Tuning a minibinder against a DUF6898 protein

The target is a DUF6898 domain-containing protein from a Rhodospirillales bacterium, and the sequence used may be just one domain of it: MEKSDRSEGYLLEFWTIGNSVRVAALDPVTNIEVTIVGPASCCPAGLERVAIAKLRRALSQAARKVGSPGSPPPTSGC

The starting design is a minibinder of 77 residues: SRLLRRLRREVRRMAREAGLSSREERRVIRMVERMVRALRSPRAGSGYISIYRRGGRPRRIYFRVSEDGRSVEARLQ

Backbone model:
Amino acid sequence: MEKSDRSEGYLLEFWTIGNSVRVAALDPVTNIEVTIVGPASCCPAGLERVAIAKLRRALSQAARKVGSPGSPPPTSGC
Amino acid sequence: SRLLRRLRREVRRMAREAGLSSREERRVIRMVERMVRALRSPRAGSGYISIYRRGGRPRRIYFRVSEDGRSVEARLQ
Repeated sequence: MEKSDRSEGYLLEFWTIGNSVRVAALDPVTNIEVTIVGPASCCPAGLERVAIAKLRRALSQAARKVGSPGSPPPTSGC
Repeated sequence: SRLLRRLRREVRRMAREAGLSSREERRVIRMVERMVRALRSPRAGSGYISIYRRGGRPRRIYFRVSEDGRSVEARLQ
């Protein structure tokens, strides 16, 4: 049974740029990606947890909105 | 660039050793390329990519780019 791609895991990138740390988390199944930036003095494990939680939240929200595409961008901010 | 080609080759080899699918491998390579392009500083940069797989502990590819940008070191943990 090869219909499901659920066996793929998450990818997390952690990179230090100057005084900032960039953390990107990506789900290769849905191509949903989130990025956070934190200070270089922050605990790396903490930043990783935040990025993964943000990704999980985005994945859950996308699944919830499958039946209702009612999330327009702000039209007042052209 | 010669740095990007060498890094891509090393990361691809390590991704295959970690058991990534072709789709996952291509994504990891694109993430690395984006990172290297963003790192245009003369200072050495370092980081890692964590690969979270079901039923196993995460695997990590650590990498470091030298100050002159001419060498890259990568290690699969």

All structures and outcomes here are computed, so statements about binding describe a predicted interface that no experiment has tested.

The binder holds the target in two ways. Its first strand pairs with a target strand, with backbone hydrogen bonds running from binder S46, Y48, S50 and Y52 to target T16, F14, L12 and Y10, respectively. Its second helix lies across the target's side chains, where binder V28, M31, M35 and L39 cover a patch that includes target L11, L26 and W15. Charged residues add to this: binder R23 forms a salt bridge with target E8, and binder R34 with target E33.

Each mutant is compared with the working design, meaning the best so far, and a replacement is carried forward only if it ranks higher.

1. E24→M makes predicted binding stronger. The glutamate, in the second helix, rests against target P28 but sits close to the like charge of target E8. Methionine is neutral and reaches target L11. Relief from repulsion and the new hydrophobic contact probably both help, although the salt bridge from binder R60 to target E48 is lost. M24 joins the working design.

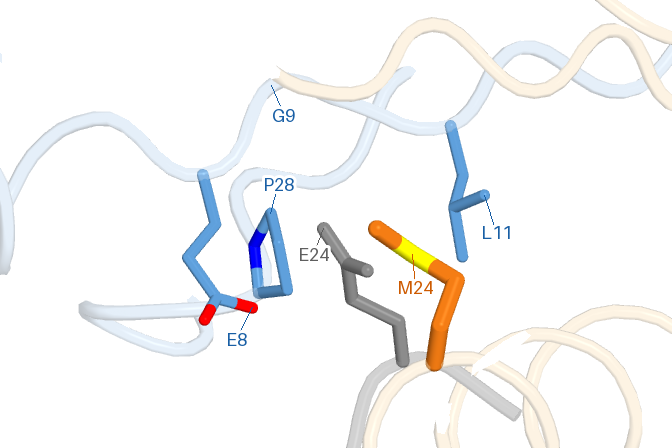
E24→M is shown with the old side chain in gray, the new one in orange, and target E8, G9, L11 and P28 in blue. Only one of the repeated predictions is pictured each time, with dashes for its possible hydrogen bonds; the description keeps to bonds found in a majority of the models.

2. Y52→P leaves the ranking about the same. This strand tyrosine hydrogen-bonds through its backbone to target Y10 and lies against target Y10 and L12. Proline, which has no backbone NH, loses that bond and touches target G9, Y10 and L11. Binder R23 and R54 lose their links to target E8, while binder R27 gains a hydrogen bond to the backbone of target P28. The changes may offset one another, and Y52 stays.

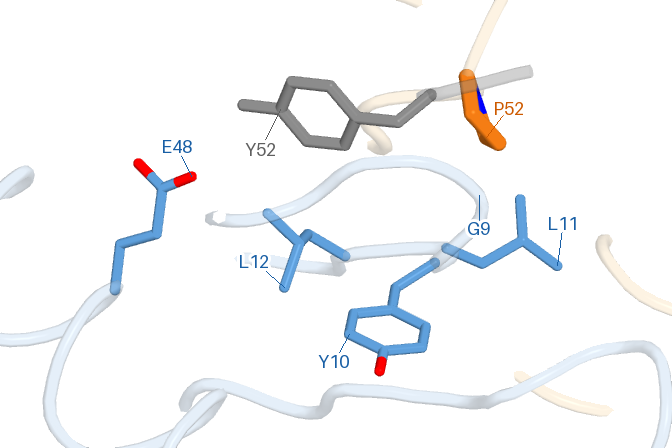
Y52→P is shown beside target G9, Y10, L11 and L12.

3. With S50→L, computed binding goes down sharply. Leucine keeps this strand position's backbone hydrogen bond to target L12 and adds side-chain contact with the same residue. The contacts do not explain the drop, though a bulky side chain may fit poorly here. Serine is retained.

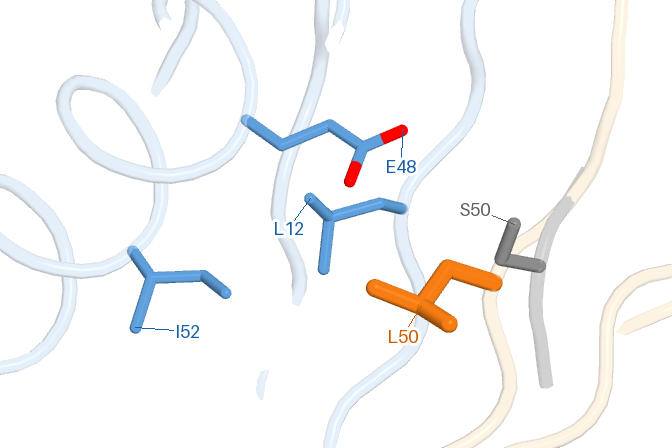
S50→L appears with target L12, E48 and I52.

4. Y48→W ranks about level with the working design. Either aromatic residue pairs its backbone with target F14 and leans against it. Elsewhere, binder S21, R23 and R34 gain contacts, while binder L39 leaves target I17 and binder F63 leaves target W15. The larger ring seems to offer no net benefit on this strand and is not kept.

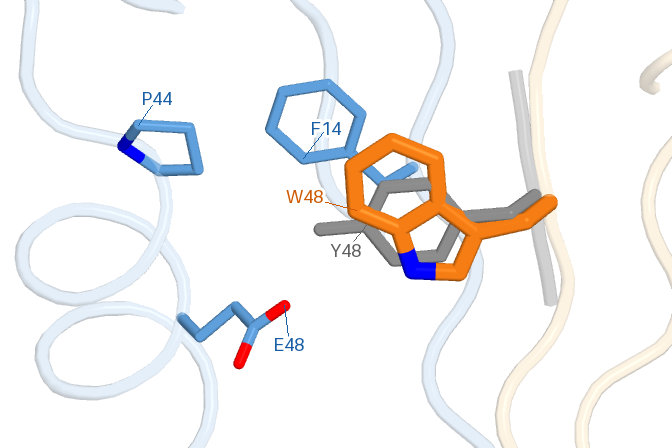
Y48→W is drawn near target F14, P44 and E48.

5. P42→A is far more likely to bind, by the model. Proline, late in the second helix, has no lasting contact with the target, whereas alanine settles against target I17. Binder S21 and R27 gain hydrogen bonds to target E8 and the P28 backbone, and binder R34 gains a salt bridge to target E13, though binder F63 loses target W15. Alanine suits a helix much better than proline and may let the whole helix seat better. A42 is carried forward.

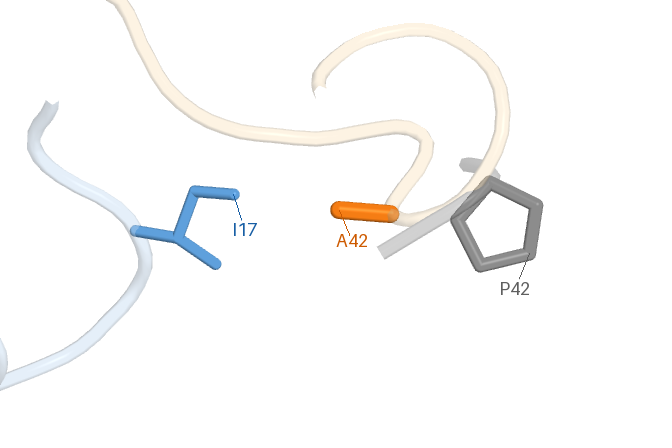
P42→A is shown next to target I17.

6. After I49→M, predicted binding is weaker. The strand isoleucine touches target E13, and methionine extends to target L11 as well. The backbone of binder V32 gains a hydrogen bond to target E13, but binder Y52 comes away from target L12. That loss may matter, as may giving up a beta-branched residue, a type that favors strands. I49 remains.

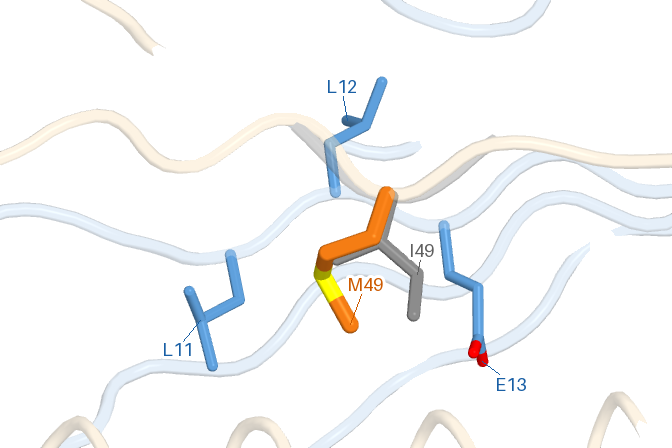
I49→M appears alongside target L11, L12 and E13.

7. The I51→Q mutant ranks far lower. Glutamine still meets target L11 from the strand and adds a hydrogen bond to the backbone of target E8. However, binder R23 loses its hold on target E8 and P28, and binder R27 no longer rests against target N31. A polar amide is probably a poor substitute for isoleucine beside the hydrophobic target L11, and the mutant is dropped.

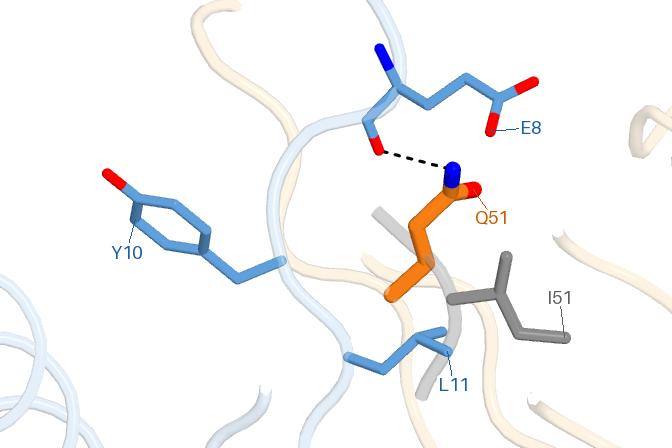
I51→Q is drawn with target E8, Y10 and L11.

8. R54→D lowers computed binding. This loop arginine only grazes target S4, S7, E8 and G9, and aspartate brushes just S7 and E8. The salt bridge between binder R23 and target E8 also disappears. A likely cause is the new negative charge near that glutamate, since repulsion does not need close packing. R54 stays.

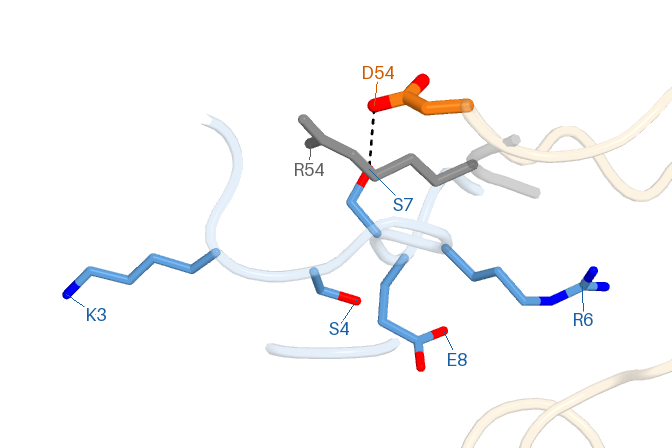
R54→D is shown near target K3, S4, R6, S7 and E8.

9. A38→K ranks higher. Alanine in the second helix already touches target W15, and lysine keeps that contact while forming a salt bridge with target E13. Its hydrocarbon stem and charged tip seem well matched to a ring with an acid nearby. The gain comes even though binder L39 and A42 lose contact with target I17, and binder I49 with target E13. K38 enters the working design.

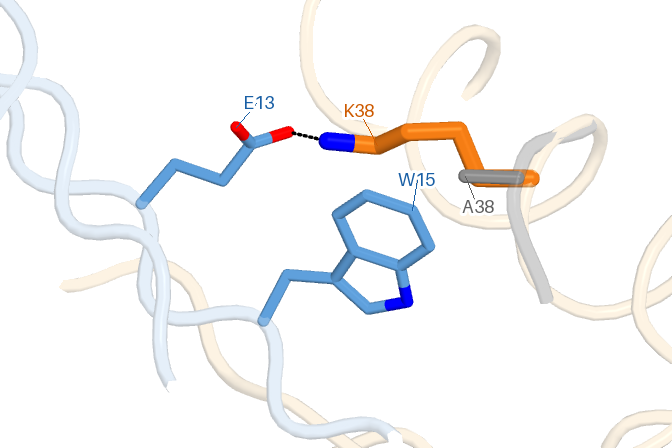
A38→K appears with target E13 and W15.

10. R23→Q makes little difference to predicted binding. The helix arginine forms a salt bridge with target E8 and lies over target P28 and V29. Glutamine gives up the bridge, stays against P28 and hydrogen-bonds to the backbones of both target loop residues. This looks like an even trade, and arginine is kept.

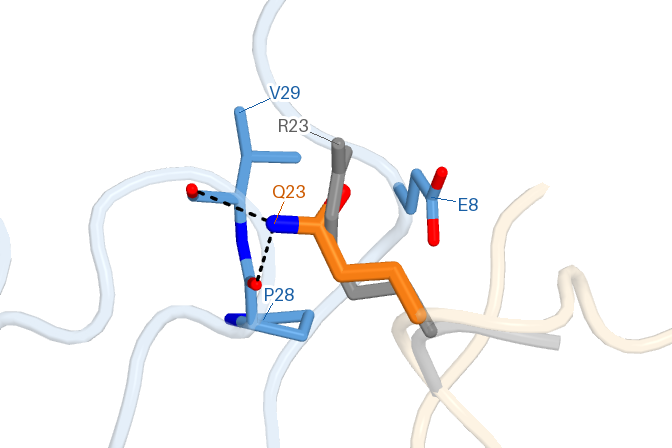
R23→Q is drawn beside target E8, P28 and V29.

11. With M31→K, predicted binding is much weaker. Methionine, midway along the second helix, sits against target L11 and E13. Lysine touches target L11 and L26 and makes salt bridges to target E13 and E33, but binder S21 and M24 lose contact with target E8, and binder R23 with target P28. Stripping water from a charge in this partly hydrophobic site may cost more than the bridges return. M31 is retained.

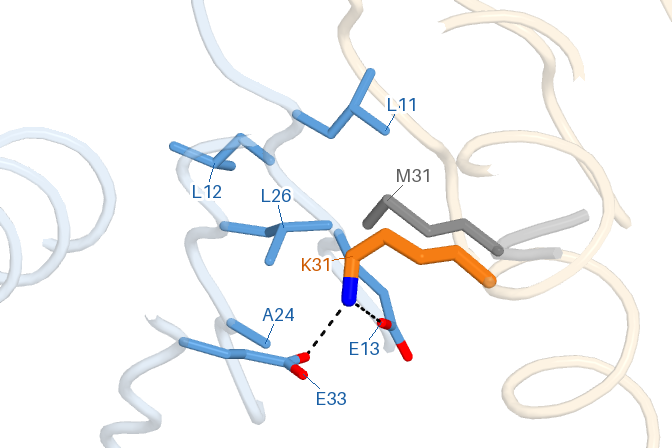
M31→K is shown among target L11, E13, A24, L26 and E33.

12. R27→E leaves computed binding essentially unchanged. From the second helix, arginine contacts target L26, P28 and N31 and hydrogen-bonds to N31. Glutamate keeps only the L26 contact. That even a charge reversal is tolerated suggests the other interactions contribute little. The working design keeps R27.

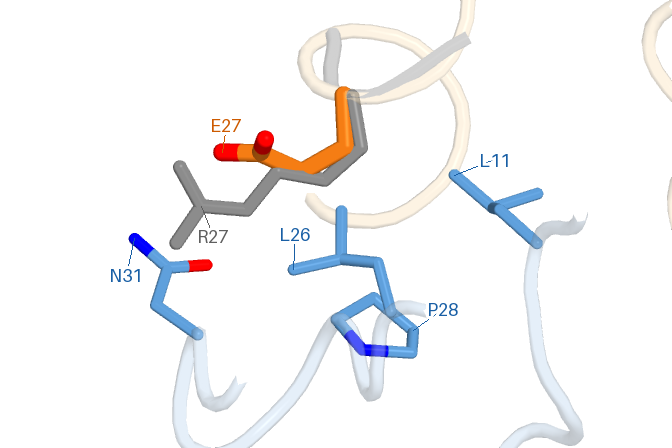
R27→E appears near target L11, L26, P28 and N31.

13. L39→M is about as likely to bind as the working design, by the model. Both side chains merely skim target W15, so this helix position seems peripheral. A salt bridge from binder R60 to target E48 appears without lifting the rank, and leucine stays.

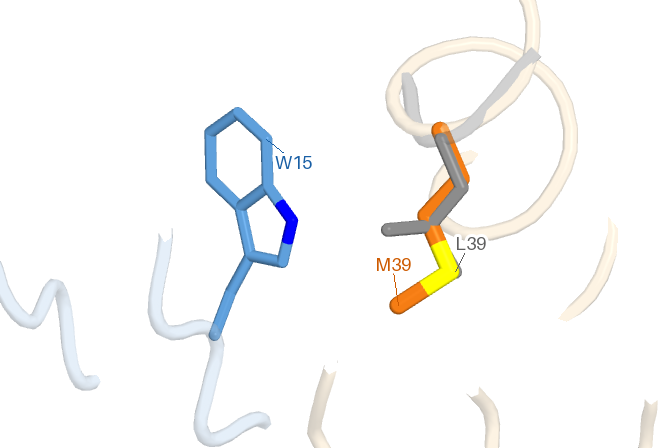
L39→M is drawn next to target W15.

14. For R23→L, the ranking holds steady. Leucine preserves the contacts with target P28 and V29 but cannot form the salt bridge to target E8, and binder R27 loses its hydrogen bond to target N31. Together with the glutamine mutant, this suggests that the bridge is dispensable, so its loss alone probably does not explain mutants 7 and 8. R23 remains.

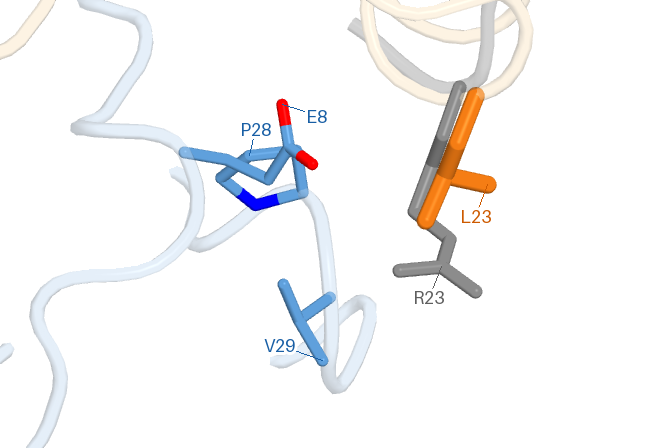
R23→L is shown with target E8, P28 and V29.

15. K38→F sends computed binding steeply down. Phenylalanine still meets target W15, but the salt bridge to target E13 is gone. Alanine also lacks that bridge and trails lysine by less, so the rigid ring may carry a further cost beside the target's glutamate. Lysine is kept.

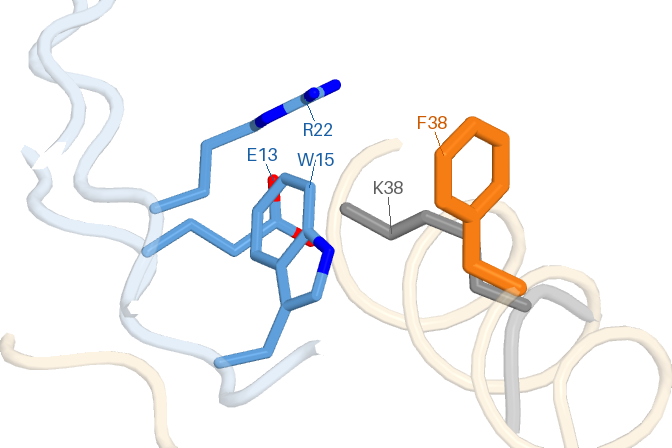
K38→F appears beside target E13, W15 and R22.

16. S50→L, now on a working design that includes A42 and K38, ranks lower. The backbone bond to target L12 survives, and leucine touches target L12 and E48. Meanwhile binder R27 loses its packing against target P28 and N31, and binder M35 leaves target W15. Extra bulk on the strand may disturb how the binder sits, which would fit both leucine mutants at this position. S50 stays.

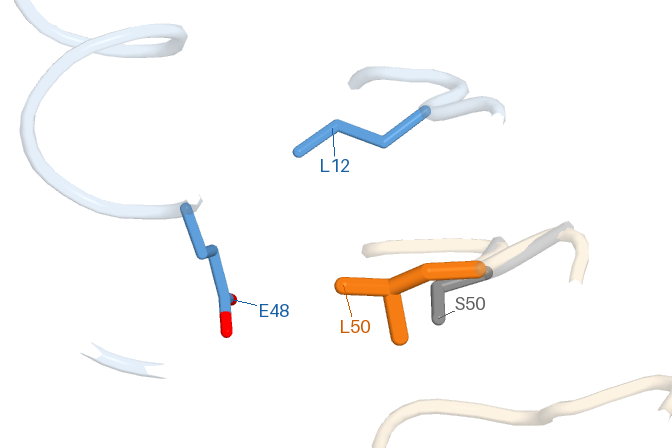
S50→L is drawn with target L12 and E48.

The best design carries E24→M/A38→K/P42→A. It ranks far higher than the start, and its interface is predicted with confidence.

Its sequence is: SRLLRRLRREVRRMAREAGLSSRMERRVIRMVERMVRKLRSARAGSGYISIYRRGGRPRRIYFRVSEDGRSVEARLQ

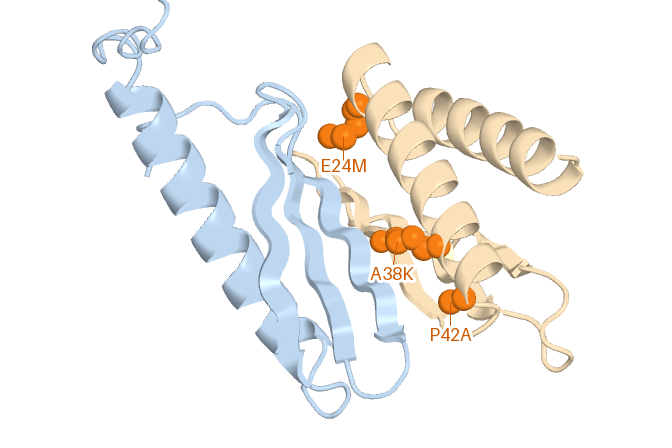
The whole final complex is shown with the target in pale blue, the binder in pale orange, and the side chains changed by E24→M/A38→K/P42→A as orange spheres.

For this target, the predictions favor a binder strand that pairs through positions 46, 48, 50 and 52, with a helix covering the neighboring side chains. On the strand, they prefer isoleucine at 49 and 51 and the small serine at 50, and accept either tyrosine or tryptophan at 48. On the helix, they favor hydrophobic residues around target L11, supplied here by binder M24, V28 and M31, and alanine over proline at 42. Lysine at binder position 38 suits both target E13 and W15. Binder positions 23, 27, 39 and 52 tolerate the replacements tried.

The predictions disfavor negative charge near target E8, as at binder positions 24 and 54, and polar or charged side chains against target L11, as at binder positions 31 and 51. They also argue against leucine at binder position 50 and phenylalanine at 38. An added contact is not enough to raise predicted binding when the side chain suits its surroundings poorly.